Mutating a minibinder against an aldolase

The target is an aldolase from Alphaproteobacteria, possibly a single domain of it. The site is a mostly helical surface with an adjoining loop.

Target sequence: MSFDDRKKASEKKFEMDQQSMFKIEARASKLIGAWAAEKMGLEGDAIAEYAKEVVVANLDEPGYDDVKRKLMGDFSEYEVSVSEHEIDHMIIKFVEMATEQVLQDTKG

Starting binder, 73 residues: QSARRRYLLERIEILLRIARKEGTPELAAEASDLFRQFVRASEGDGEEAEEEIGRLLREFADFILEFLGIADQ

Binder helices 1 and 3 cover the target's hydrophobic F22, V55 and L59 and reach the charged residues around them. All structures and binding effects here are model predictions, not experimental findings. Each candidate carries mutations made in the incumbent, the best binder so far.

1. What does R58S do in helix 3? Prediction: The mutation is neutral, and the incumbent stays. Arginine only grazes target K52 and V56, while serine hydrogen-bonds to K52. Packing is gained at target L59 and lost at V55, with no evident net benefit.

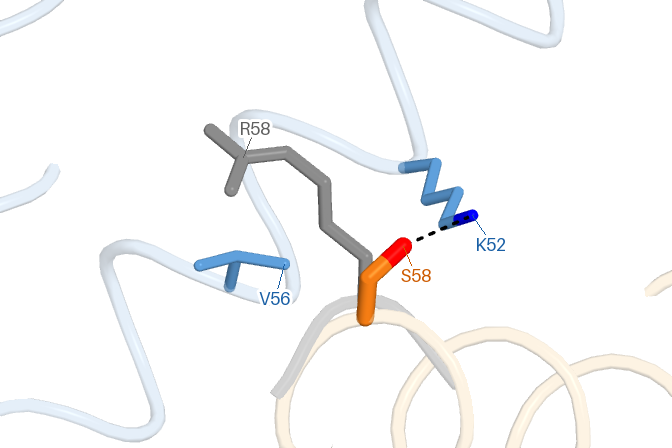
R58S beside target K52 and V56, with the old side chain gray, the new one orange and target residues blue. In every panel, a dashed line is a polar contact in that particular model; the text counts only contacts that most of the models share.

2. How does V39L+R58T fare? Prediction: It ranks far lower and is dropped. In the incumbent, V39 in helix 2 makes no lasting target contact and R58 makes little. The candidate cannot be placed reliably on the target, so contacts do not explain the loss.

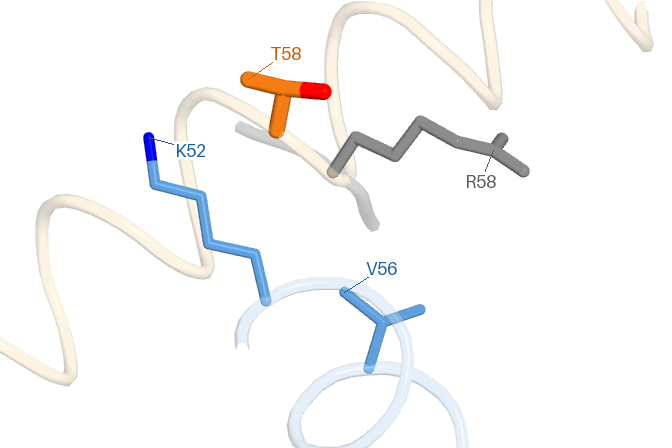
R58T with target K52 and V56.

3. What follows from L57Q in helix 3? Prediction: The candidate is expected to be a stronger binder and becomes the incumbent. Leucine merely brushes target V56, L59 and D60. Glutamine rests against the first two and hydrogen-bonds to D60 and the V56 backbone, suggesting that an amide suits this partly polar edge. Binder F60 also gains contact with target F22 and L59.

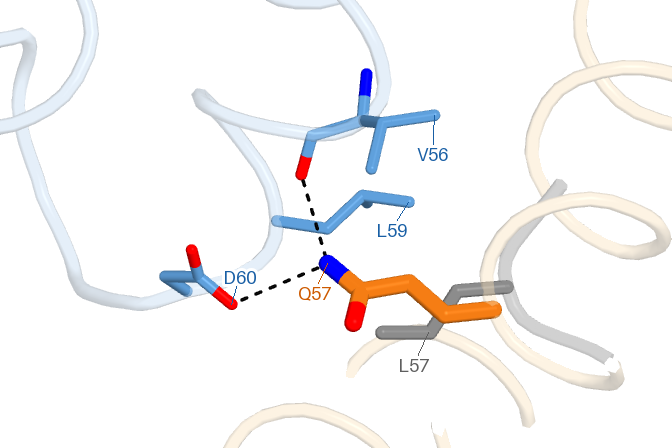
L57Q with target V56, L59 and D60.

4. What does R58S do with Q57 in place? Prediction: The ranking is about the same, so R58 stays. A salt bridge to target E53 gives way to a hydrogen bond to target K52, apparently an even trade.

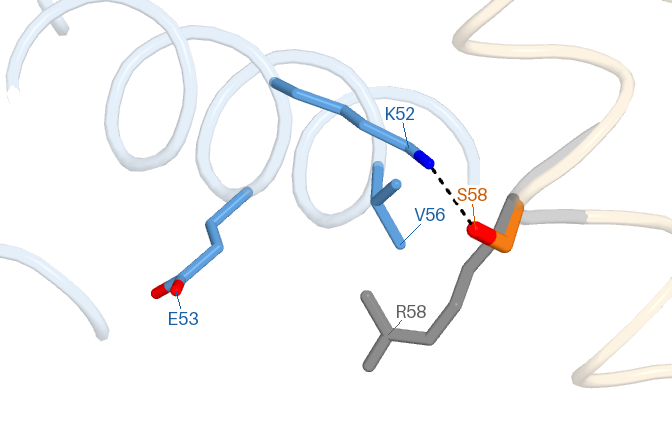
R58S with target K52, E53 and V56.

5. How does G69D+A71V, late in helix 3, compare? Prediction: The pair is strongly deleterious and is discarded. Neither original residue holds a steady target contact, and no dependable complex emerges. Glycine may allow a backbone shape that aspartate disfavors, but this candidate cannot separate the mutations.

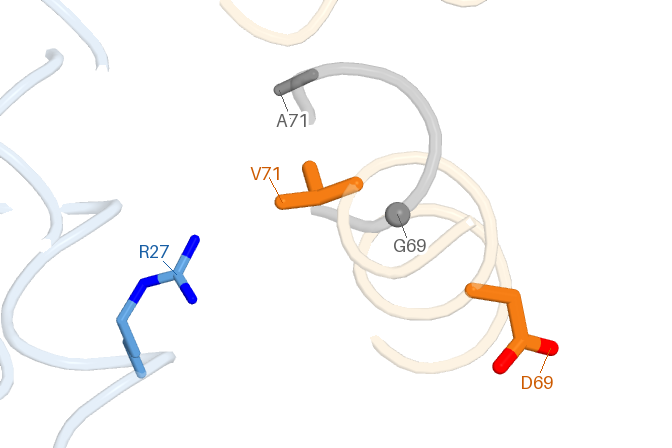
G69D+A71V with target R27.

6. Does F67Y in helix 3 matter? Prediction: It makes little difference and is not kept. Tyrosine leans on target K23, whereas phenylalanine has no regular partner, and binder I64 reaches target V55. Added contact alone need not improve a design.

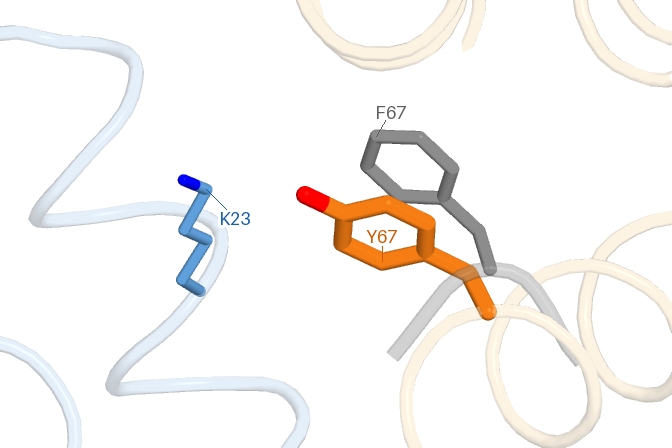
F67Y with target K23.

7. What comes of D62S+D72F in helix 3? Prediction: The pair is expected to hurt greatly, and the incumbent stands. Binder D62 forms a salt bridge with target K52, and binder D72 with target R27, despite the like charge of target D105 nearby. Removing either bridge could be costly, though the candidate's placement is too uncertain to tell.

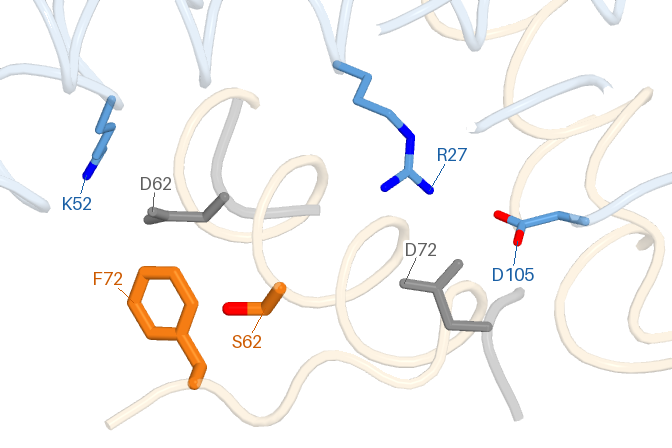
D62S+D72F laid onto the earlier design's pose, with target R27, K52 and D105.

8. How does R4L+I18A in helix 1 perform? Prediction: It ranks far below the incumbent and is set aside. Leucine cannot reproduce the salt bridge from R4 to target D60, and alanine lacks the bulk that I18 sets against target Q19, F22 and K23. Either loss might matter, but there is no trustworthy bound structure to inspect.

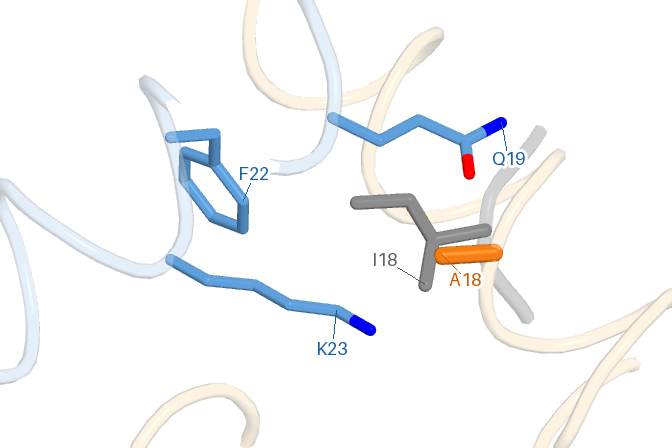
I18A with target Q19, F22 and K23.

9. What is the effect of R11T+I14S in helix 1? Prediction: This is expected to be a much weaker binder and is rejected. Threonine still meets target F22 but lacks arginine's salt bridge to target E25. Serine gives up isoleucine's contacts with target Q18 and F22, and binder F60 also leaves that ring. Reduced cover of the aromatic side chain is a plausible cause.

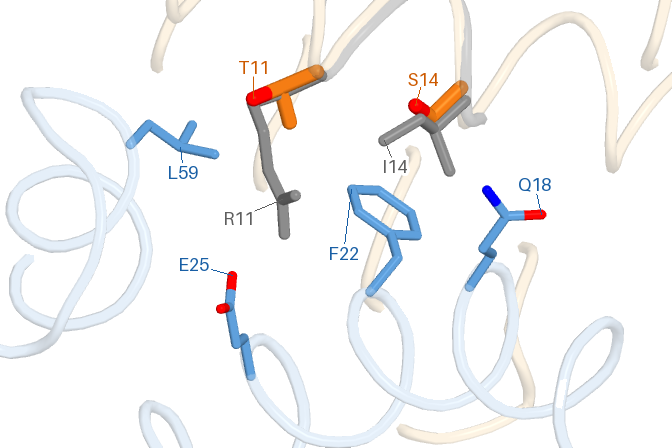
R11T+I14S with target Q18, F22, E25 and L59.

10. Where does F63L+A71V in helix 3 rank? Prediction: It ranks higher, and both mutations carry forward. Position 63 has no steady target contact before or after, while V71 newly skims target R27 and D105. The benefit may be indirect, since binder A61, I64 and F67 now meet target K52, V55 and K23, respectively. With A71V tolerated here, G69D becomes the likelier problem in candidate 5.

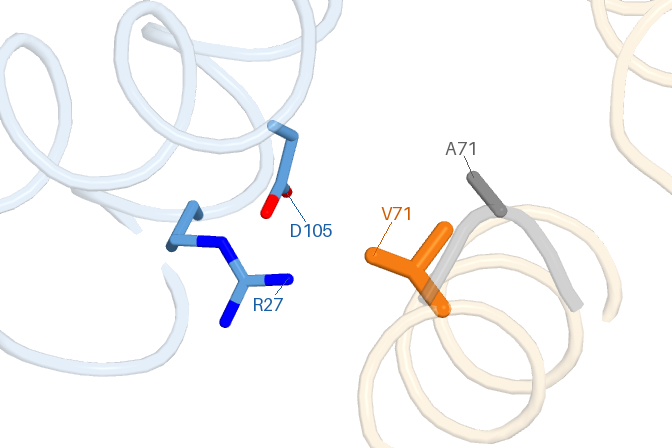
A71V with target R27 and D105.

11. What does R58E+F60I change in helix 3? Prediction: Modelled affinity is essentially level, and neither mutation is retained. Position 58 loses its salt bridge to target E53. Isoleucine keeps phenylalanine's contact with target L59 but not F22. New packing of binder Y7 and R11 against target L59 may compensate.

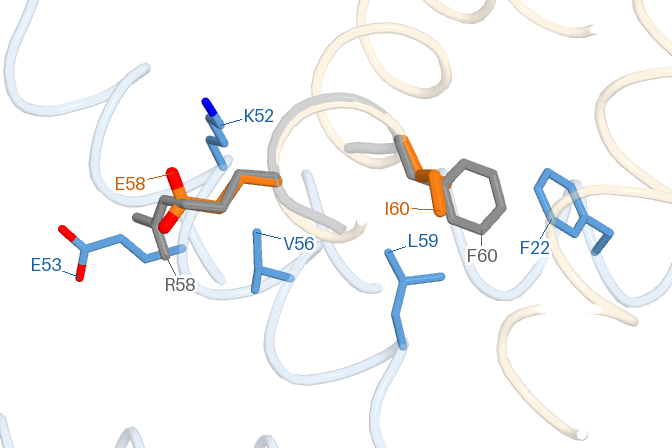
R58E+F60I with target F22, K52, E53, V56 and L59.

12. How does I18N in helix 1 fare? Prediction: Computed affinity is lower, so I18 remains. Isoleucine spans target Q19, F22 and K23, while asparagine holds only Q19. This single mutation suggests that the target's ring and lysine stem prefer a nonpolar neighbor, which also fits the result involving the smaller alanine.

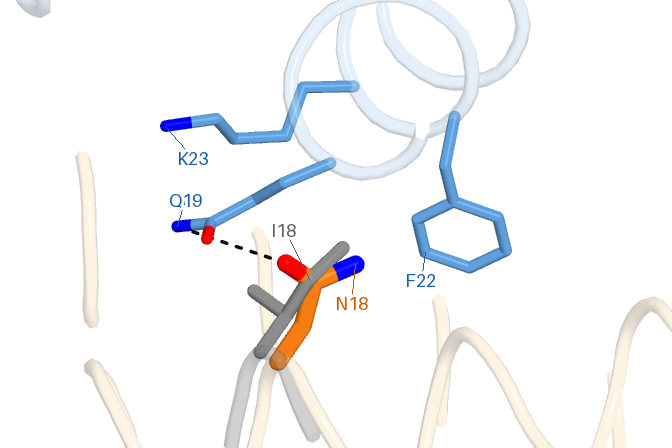
I18N with target Q19, F22 and K23.

13. What happens with R11Q+L15F in helix 1? Prediction: The pair is beneficial and gives the new incumbent. Both positions lie against target F22 before and after, and binder Y7 regains target L59. Phenylalanine may fit the target's ring better than leucine does, while glutamine preserves packing without a charge. Neither can be credited alone.

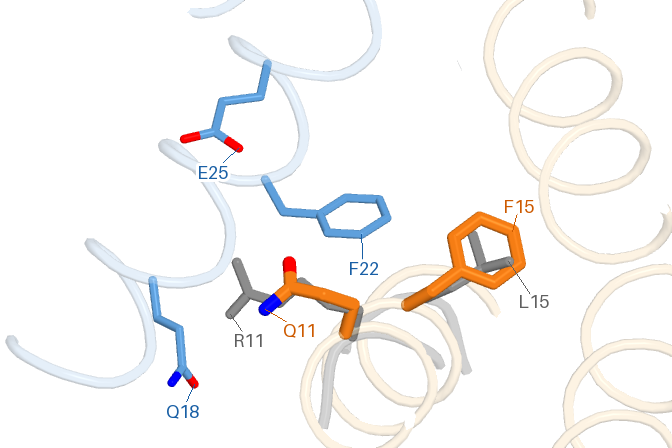
R11Q+L15F with target Q18, F22 and E25.

14. How does I64L+L68E in helix 3 compare? Prediction: A weaker binder is expected, and the incumbent holds. Glutamate keeps the contacts of L68 with target R27 and K30 and adds salt bridges to both. L64 retains target F22 and L59 but loses V55. That lost packing, or the cost of stripping water from glutamate, may outweigh the new bridges.

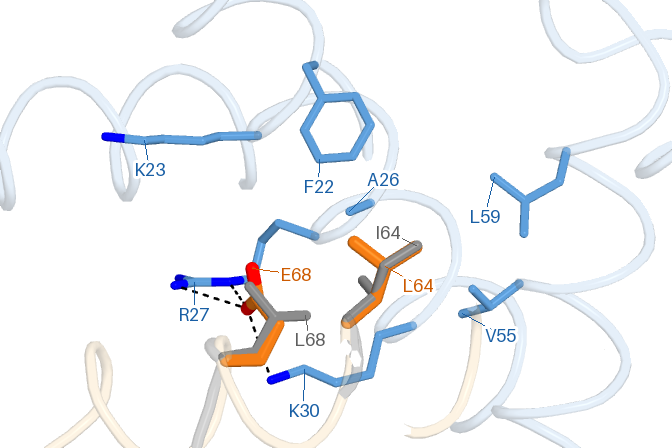
I64L+L68E with target F22, K23, A26, R27, K30, V55 and L59.

15. What does R17G do in helix 1? Prediction: The effect is neutral, and R17 stays. Arginine's hydrogen bond to target Q18 disappears, and glycine scarcely reaches target Q19. The bond therefore seems dispensable.

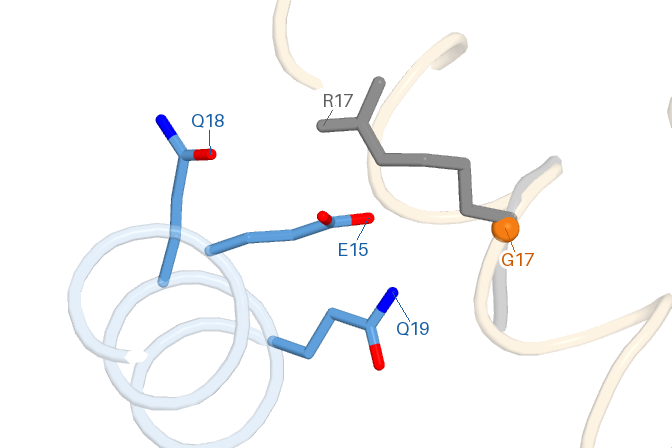
R17G with target E15, Q18 and Q19.

16. Does Q57E in helix 3 shift the ranking? Prediction: It hardly moves, and Q57 is retained. Glutamate still sits against target V56 and L59, but loses glutamine's hydrogen bonds and brings a like charge near target D60. The gain over leucine may thus owe more to packing than to those bonds.

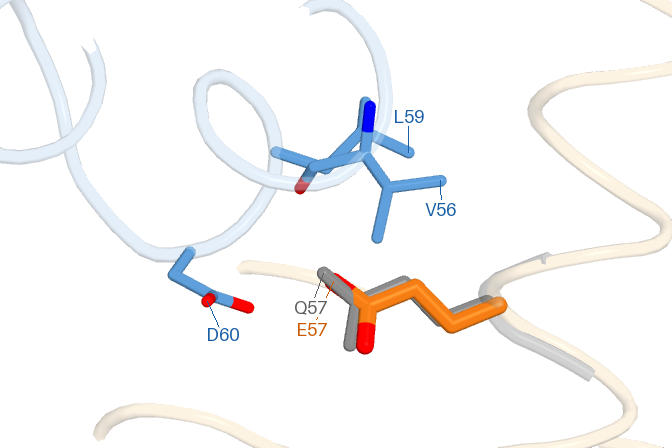
Q57E with target V56, L59 and D60.

17. What results from R58A+D62S in helix 3? Prediction: The pair is neutral, leaving the incumbent in place. Position 58 remains at the fringe of target K52 and V56, and S62 replaces the salt bridge to K52 with a hydrogen bond. This tolerance points toward D72F as the trouble in candidate 7, although the backgrounds differ.

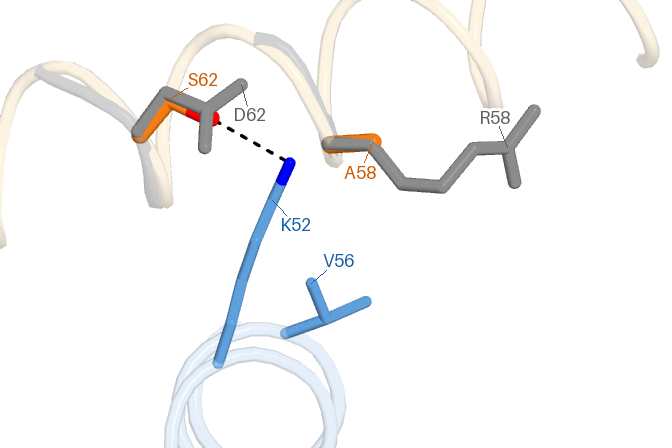
R58A+D62S with target K52 and V56.

The best design overall is candidate 13, carrying R11Q+L15F+L57Q+F63L+A71V. It ranks far higher than the start, and its interface is predicted with confidence.

Final sequence: QSARRRYLLEQIEIFLRIARKEGTPELAAEASDLFRQFVRASEGDGEEAEEEIGRLQREFADLILEFLGIVDQ

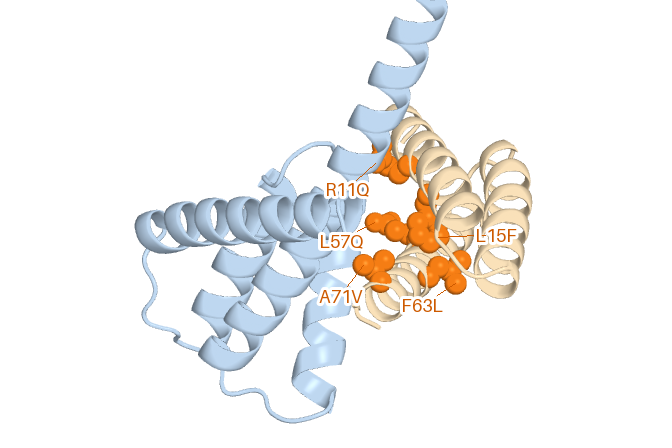
The whole final complex, with the target pale blue, the binder pale orange and side chains that differ from the start as orange spheres.

The predictions favor a binder that closely covers target F22, V55 and L59. Helix 1 supplies nonpolar bulk through I14 and I18, with Q11 and aromatic F15 favored as a pair. Helix 3 supplies I64, which reaches all three target residues, and F60. Position 57 suits a long polar side chain that lies along target V56 and L59. L63 and V71 are also favored together, perhaps indirectly.

Around this core, binder Y7 covers target L59 through P62, and binder R4 and D72 pair with target D60 and R27. Both charges seem worth keeping, although neither is tested alone. Binder positions 17, 58, 62 and 67 appear more forgiving. The predictions argue against small or polar residues at 14 and 18, most directly at 18, and cast suspicion on G69D, D72F and the pair V39L+R58T. They also caution against giving up hydrophobic fit for extra salt bridges.